# Designing a minibinder against cytochrome c-551

The target is cytochrome c-551 from Staphylococcaceae, a member of a family of heme-carrying electron-transfer proteins.

Target sequence: MRTRITVLLFVILLAGCGTTEDRSTVQKETVADSEPGELVYKQTCVGCHGQDLDGRGSSMKDLRHIGSKLSEEDIKNVVINGRRSMPSGLVKDDEELDALVKWLHSHK

Starting binder, 72 residues: SNEDEEEVQRLTAMRLKTRDKIFKTKKLIKQRPPGSEEAEILETILAILKIILEMIVRMLMRLDRMMKAQNQ

The site centers on the target's helical stretch from K42 to G47, flanked by loops carrying Q51, D52, D54 and R56 and by a patch around K92, D93 and E96. Two binder helices face it.

All structures and outcomes here are computational predictions, with nothing measured. Each step changes the current lead, the best binder so far, and is compared with it.

## Step 1: R19I+L53R

Q: Is R19I+L53R worth synthesizing for tighter binding?

A: No, it is predicted to bind worse, with no reliable pose. In the lead, R19 hydrogen-bonds to target Q43 and T44 and forms a salt bridge with E96, none of which an isoleucine side chain can do. Arginine also brings length and charge where L53 rests against target Q43. Either change could be responsible.

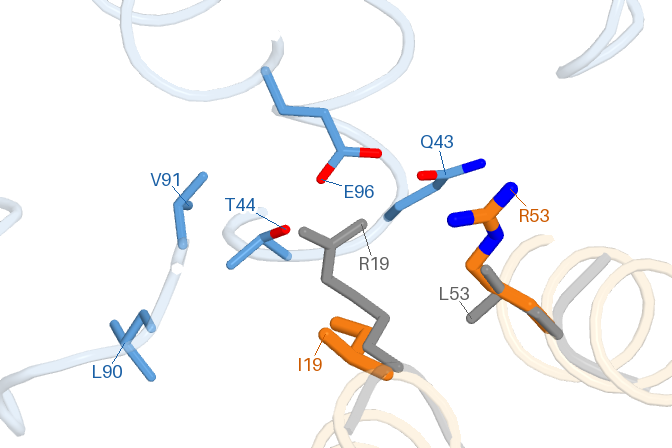
R19I+L53R laid onto the lead's pose near target Q43, T44 and E96, with old side chains gray, new ones orange and target residues blue. Dashes in these pictures mark polar contacts in a single prediction; the text follows the consensus of the predictions, so the two can differ.

## Step 2: V57L

Q: Does V57L give the target a stronger partner?

A: No, a weaker one by prediction. V57, on the second helix, fits against target K42 and Q43. Leucine adds just one carbon, yet the variant cannot be placed with confidence, suggesting that length or branching matters here.

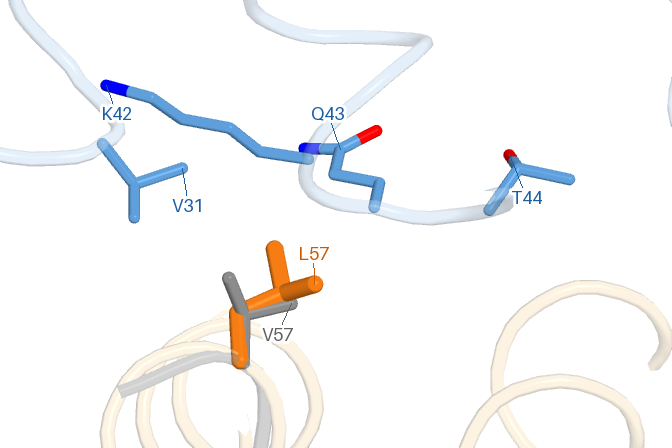
V57L overlaid on the lead's pose beside target V31, K42 and Q43.

## Step 3: L16Y+M61Y

Q: Tighter or looser binding after L16Y+M61Y?

A: Looser in the prediction, and the pose is uncertain. L16 only grazes target L90, while M61 lies against target K42 and Q51 and hydrogen-bonds to Q51 through the backbone. A rigid ring may fit poorly at either position.

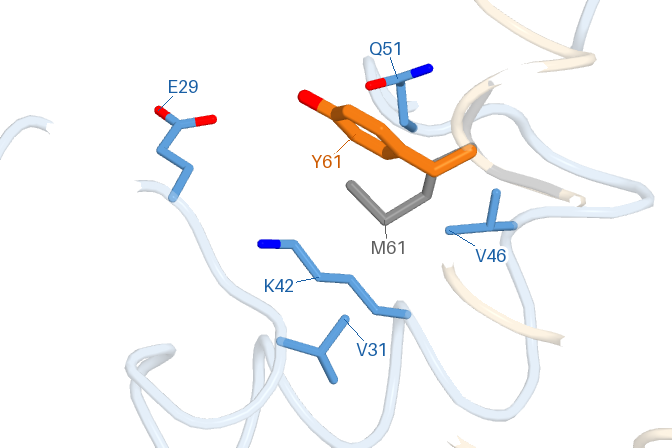
M61Y overlaid on the lead's pose near target K42, V46 and Q51.

## Step 4: V8A+K68F

Q: Is V8A+K68F worth making?

A: No, it is expected to bind worse, and no dependable pose emerges. Alanine shortens the side chain touching target G47, and phenylalanine removes the charge that pairs with target D52 and D54. Both are plausible costs.

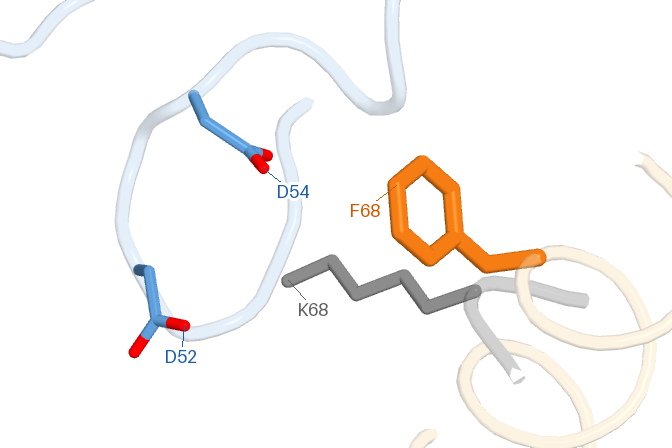
K68F beside target D52 and D54.

## Step 5: L53H

Q: Would L53H make a stronger partner than the current lead?

A: No, it is modelled as weaker, without a settled pose. Histidine's flat, polar ring may be a poor substitute for the branched hydrocarbon that leucine presents to target Q43.

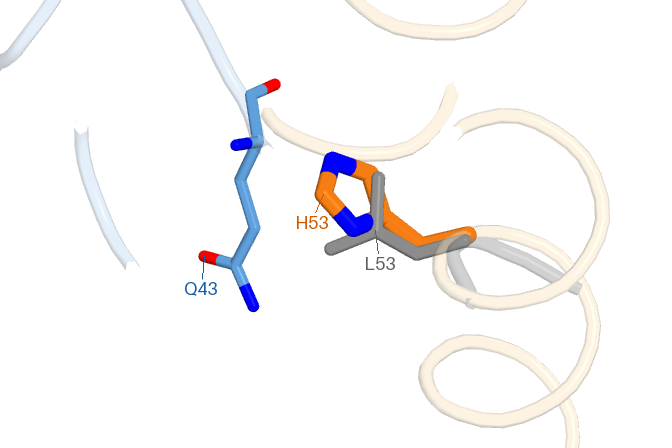
L53H overlaid on the lead's pose at target Q43.

## Step 6: R19K+F23H

Q: Does R19K+F23H tighten or loosen binding?

A: It loosens predicted binding and leaves the placement unclear. Lysine keeps the charge but lacks the forked tip with which R19 can engage target Q43, T44 and E96 together. Histidine is smaller and more polar than F23, which lies against target K92 and D93. Their effects cannot be separated.

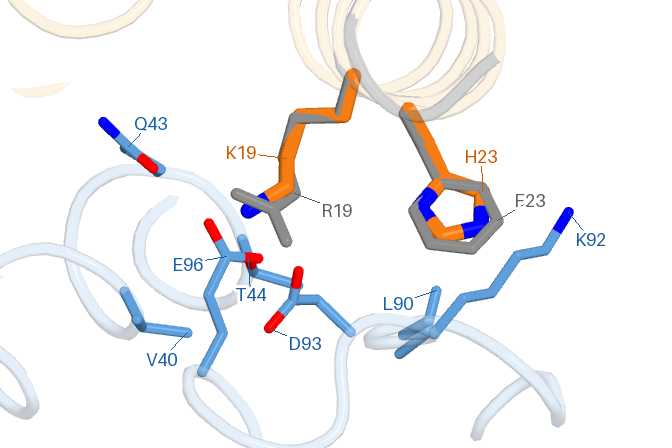
R19K+F23H overlaid on the lead's pose near target Q43, T44, K92, D93 and E96.

## Step 7: D64T

Q: For tighter binding, should I synthesize D64T?

A: No, computed binding is worse, with no trustworthy pose. D64 hydrogen-bonds to target Q51, including its backbone, and forms a salt bridge with target R56. Neutral threonine avoids the nearby like charge of target D52, but losing the carboxylate probably costs more.

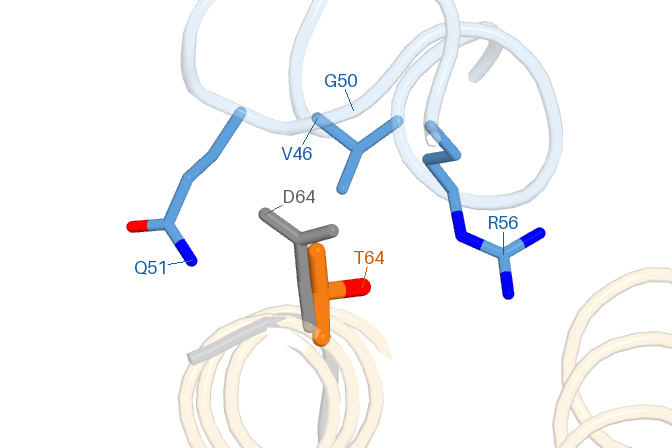
D64T overlaid on the lead's pose near target Q51 and R56.

## Step 8: L53T

Q: Does the target gain a stronger partner from L53T?

A: No, an equivalent one in the prediction. Threonine still sits against target Q43, perhaps because it is compact and retains a methyl group. Elsewhere, binder R15 stops packing against target T44 and binder R19 loses its contacts with Q43, at no evident net cost. The lead keeps L53.

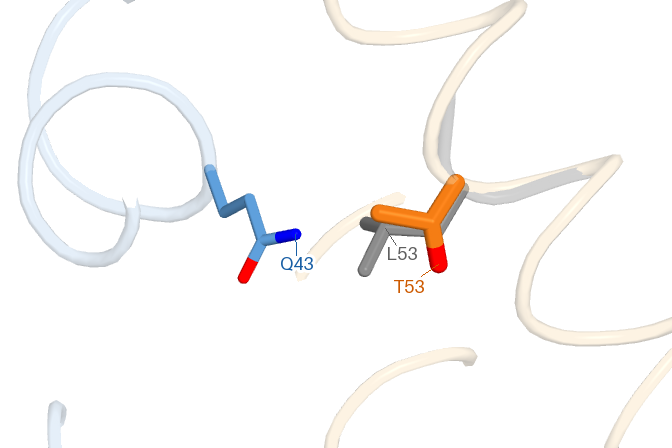
L53T at target Q43, with the old binder laid onto the new pose.

## Step 9: R15Y+L53F

Q: Tighter or looser after R15Y+L53F?

A: Predicted looser, with the binder's position unresolved. R15 lies along target Q43 and T44 and hydrogen-bonds to their backbone, while L53 also touches Q43. Two aromatic rings may crowd this spot, though either alone might do the damage.

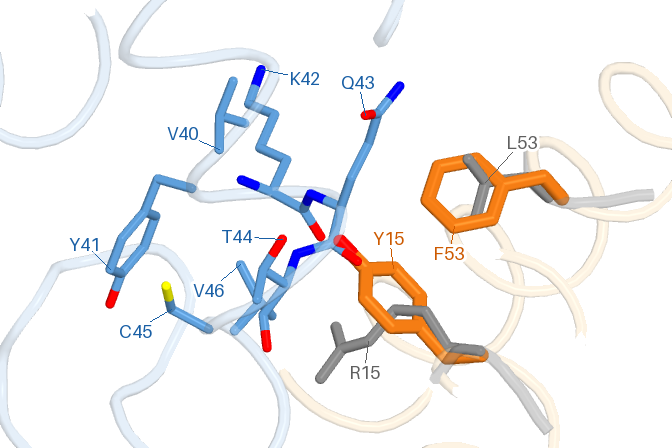
R15Y+L53F overlaid on the lead's pose near target K42, Q43 and T44.

## Step 10: D20Q+K68R

Q: Is D20Q+K68R a good candidate for synthesis?

A: No, it is expected to bind worse and has no convincing pose. Glutamine gives up the charge behind D20's salt bridge with target K92. Arginine stays positive opposite target D52 and D54, but has a different shape. The lost charge is the likelier cause, though neither change is tested alone.

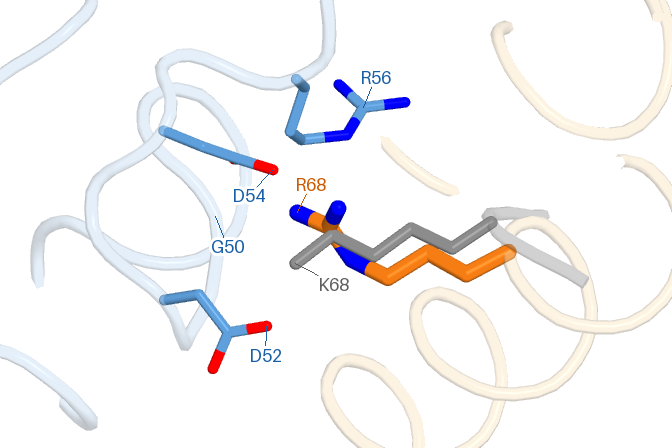
K68R overlaid on the lead's pose beside target D52 and D54.

## Step 11: T12V

Q: Does T12V offer the target a stronger partner?

A: Yes, a far stronger one by prediction. T12, on the first helix, only brushes target G47, whereas V12 packs against it. Valine swaps a hydroxyl for a methyl at nearly the same size, which likely suits the flat surface that glycine leaves exposed. This variant becomes the current lead.

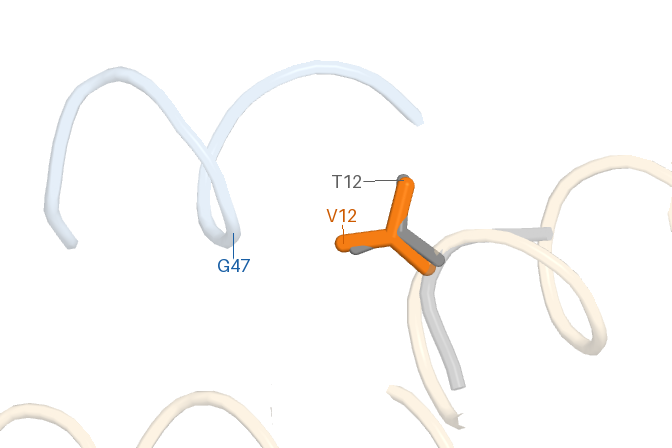
T12V beside target G47.

## Step 12: R15H

Q: Is binding tighter or looser with R15H?

A: Much looser in the model, and the pose becomes unreliable. In the current lead, R15 hydrogen-bonds to the backbone of target K42, Q43 and T44. Histidine probably cannot reproduce those bonds, yet still puts a rigid ring near the target helix.

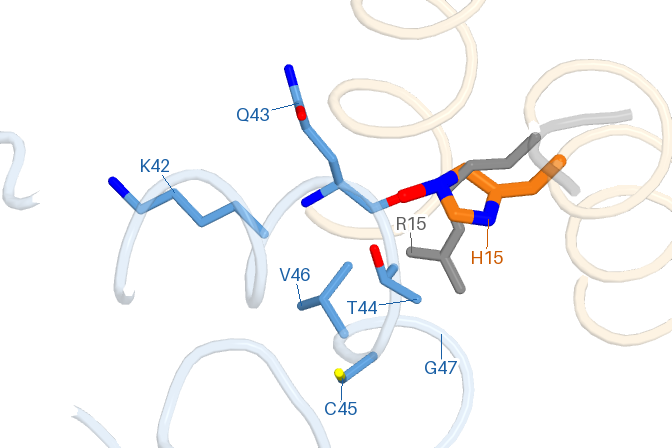
R15H beside target K42, Q43 and T44.

## Step 13: R15T+L16T

Q: Is R15T+L16T worth synthesizing?

A: Yes, it is predicted to bind far better. T15 gives up arginine's backbone hydrogen bonds and only skims target Q43, while T16 loses leucine's faint touch on target L90. New packing appears elsewhere, between binder V8 and target R56 and between binder L60 and target V46.

Smaller side chains may let the helices settle more closely, which rings at 15 or 16 might prevent. Neither change can be credited alone, and both join V12 in the current lead.

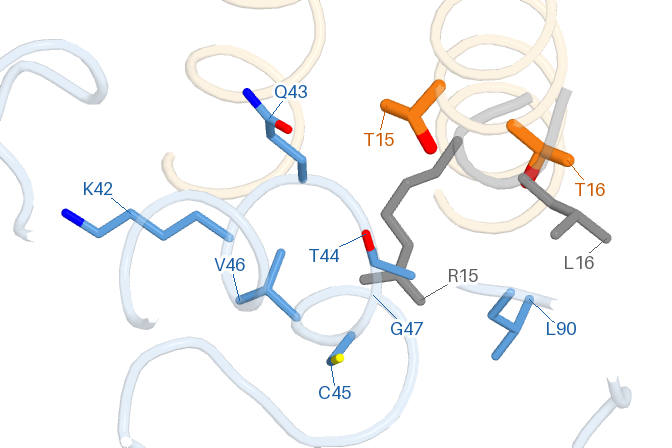
R15T+L16T near target Q43, T44 and L90.

## Step 14: L53N

Q: Could L53N give the target a stronger partner?

A: No, a much weaker one as computed. Asparagine scarcely reaches target Q43, where leucine packs. Since threonine is tolerated in the starting design and histidine is not, the position seems to want a compact side chain with some nonpolar surface.

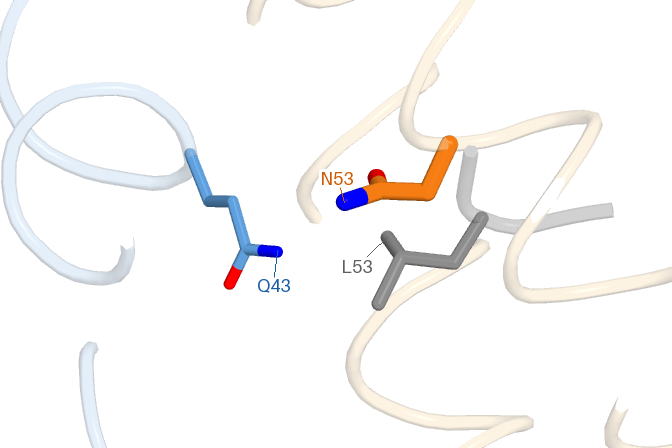
L53N beside target Q43.

## Step 15: M61L

Q: Tighter or looser binding after M61L?

A: Neither, really, in the prediction. Like methionine, leucine lies against target K42, V46 and Q51, and the backbone hydrogen bond to Q51 remains. Either aliphatic side chain appears to fill the space. The lead keeps M61.

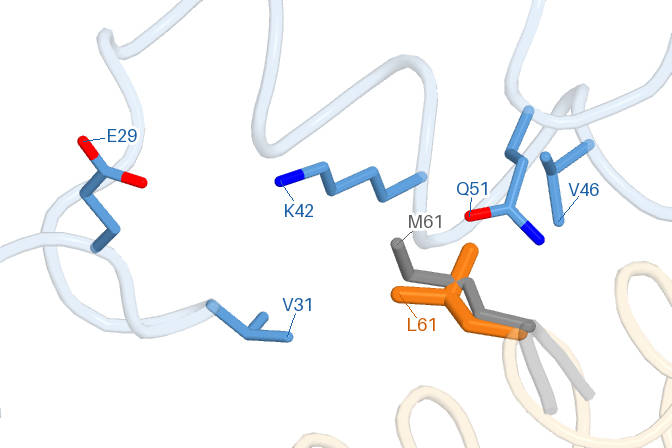
M61L among target K42, V46 and Q51.

## Step 16: R32N

Q: Would making R32N pay off in tighter binding?

A: Probably not, as predicted binding looks unchanged. Position 32 sits in a binder loop, and neither residue makes lasting contact with the target, which likely explains the indifference. R32 stays.

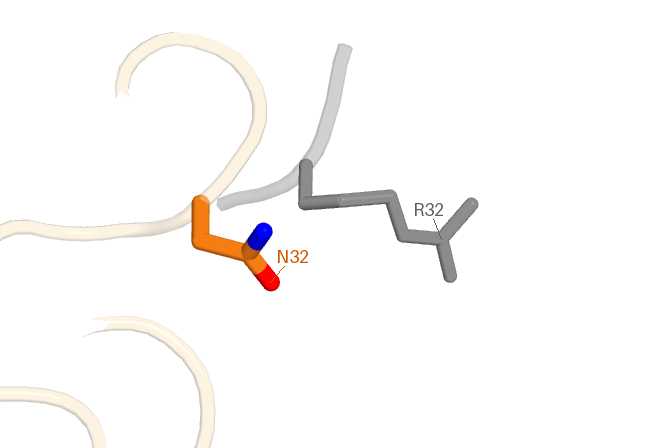
R32N, with no target residue close enough to be drawn.

## Step 17: V8F

Q: Is V8F a stronger partner than the current lead?

A: No, it is predicted to be far weaker. Phenylalanine still touches target G47 and R56, as valine does, but binder L60 loses its packing against target V46. The larger ring may prop the binder away from the surface.

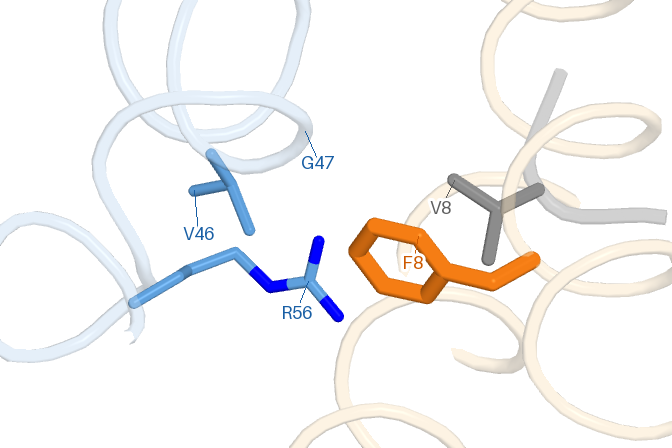
V8F near target V46, G47 and R56.

## Step 18: F23Y+L60M

Q: Does F23Y+L60M bind more tightly or more loosely?

A: Neither, as modelled. Tyrosine preserves the ring against target K92 and D93. Methionine keeps L60's contact with target G47 but drops the one with V46, so that contact alone may not explain steps 13 and 17. Neither change is carried forward.

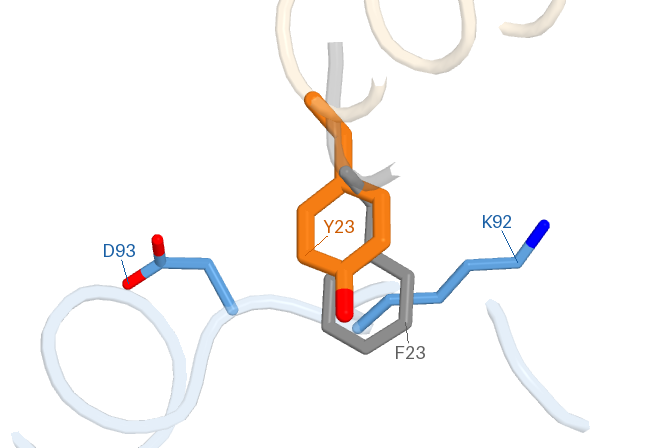
F23Y beside target K92 and D93.

## What the target wants

The best design is T12V+R15T+L16T, predicted to bind far better than the start and with a confidently modelled interface.

Final sequence: SNEDEEEVQRLVAMTTKTRDKIFKTKKLIKQRPPGSEEAEILETILAILKIILEMIVRMLMRLDRMMKAQNQ

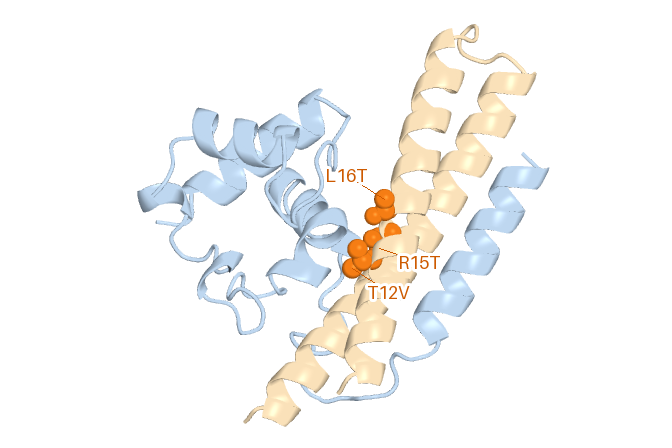
The final complex, with the target pale blue, the binder pale orange and the side chains that differ from the start as orange spheres.

The predictions favor modest aliphatic side chains over the target's central helix. Binder V8 and L60 cover target G47, while L53, V57 and M61 lie along target K42, Q43 and V46. Valine also beats threonine at binder position 12, although its contact with G47 is not a steady feature of the final model. Small threonines are favored as a pair at 15 and 16.

Around this center, the predictions favor keeping complementary polar groups. Binder R19 engages target Q43, T44 and E96, and binder D64 engages target Q51 and R56. Salt bridges join binder E5, D20 and K68 to target R56, K92 and the D52/D54 pair, respectively. An aromatic ring at binder position 23 covers target K92 and D93. Binder E54 and R65 also touch target V31 and Q51, respectively. Among these positions, only D64 is tested alone.

The clearest things to avoid, by prediction, are a bulky ring at binder position 8, histidine at 15, histidine or asparagine at 53, leucine at 57 and threonine in place of the acid at 64.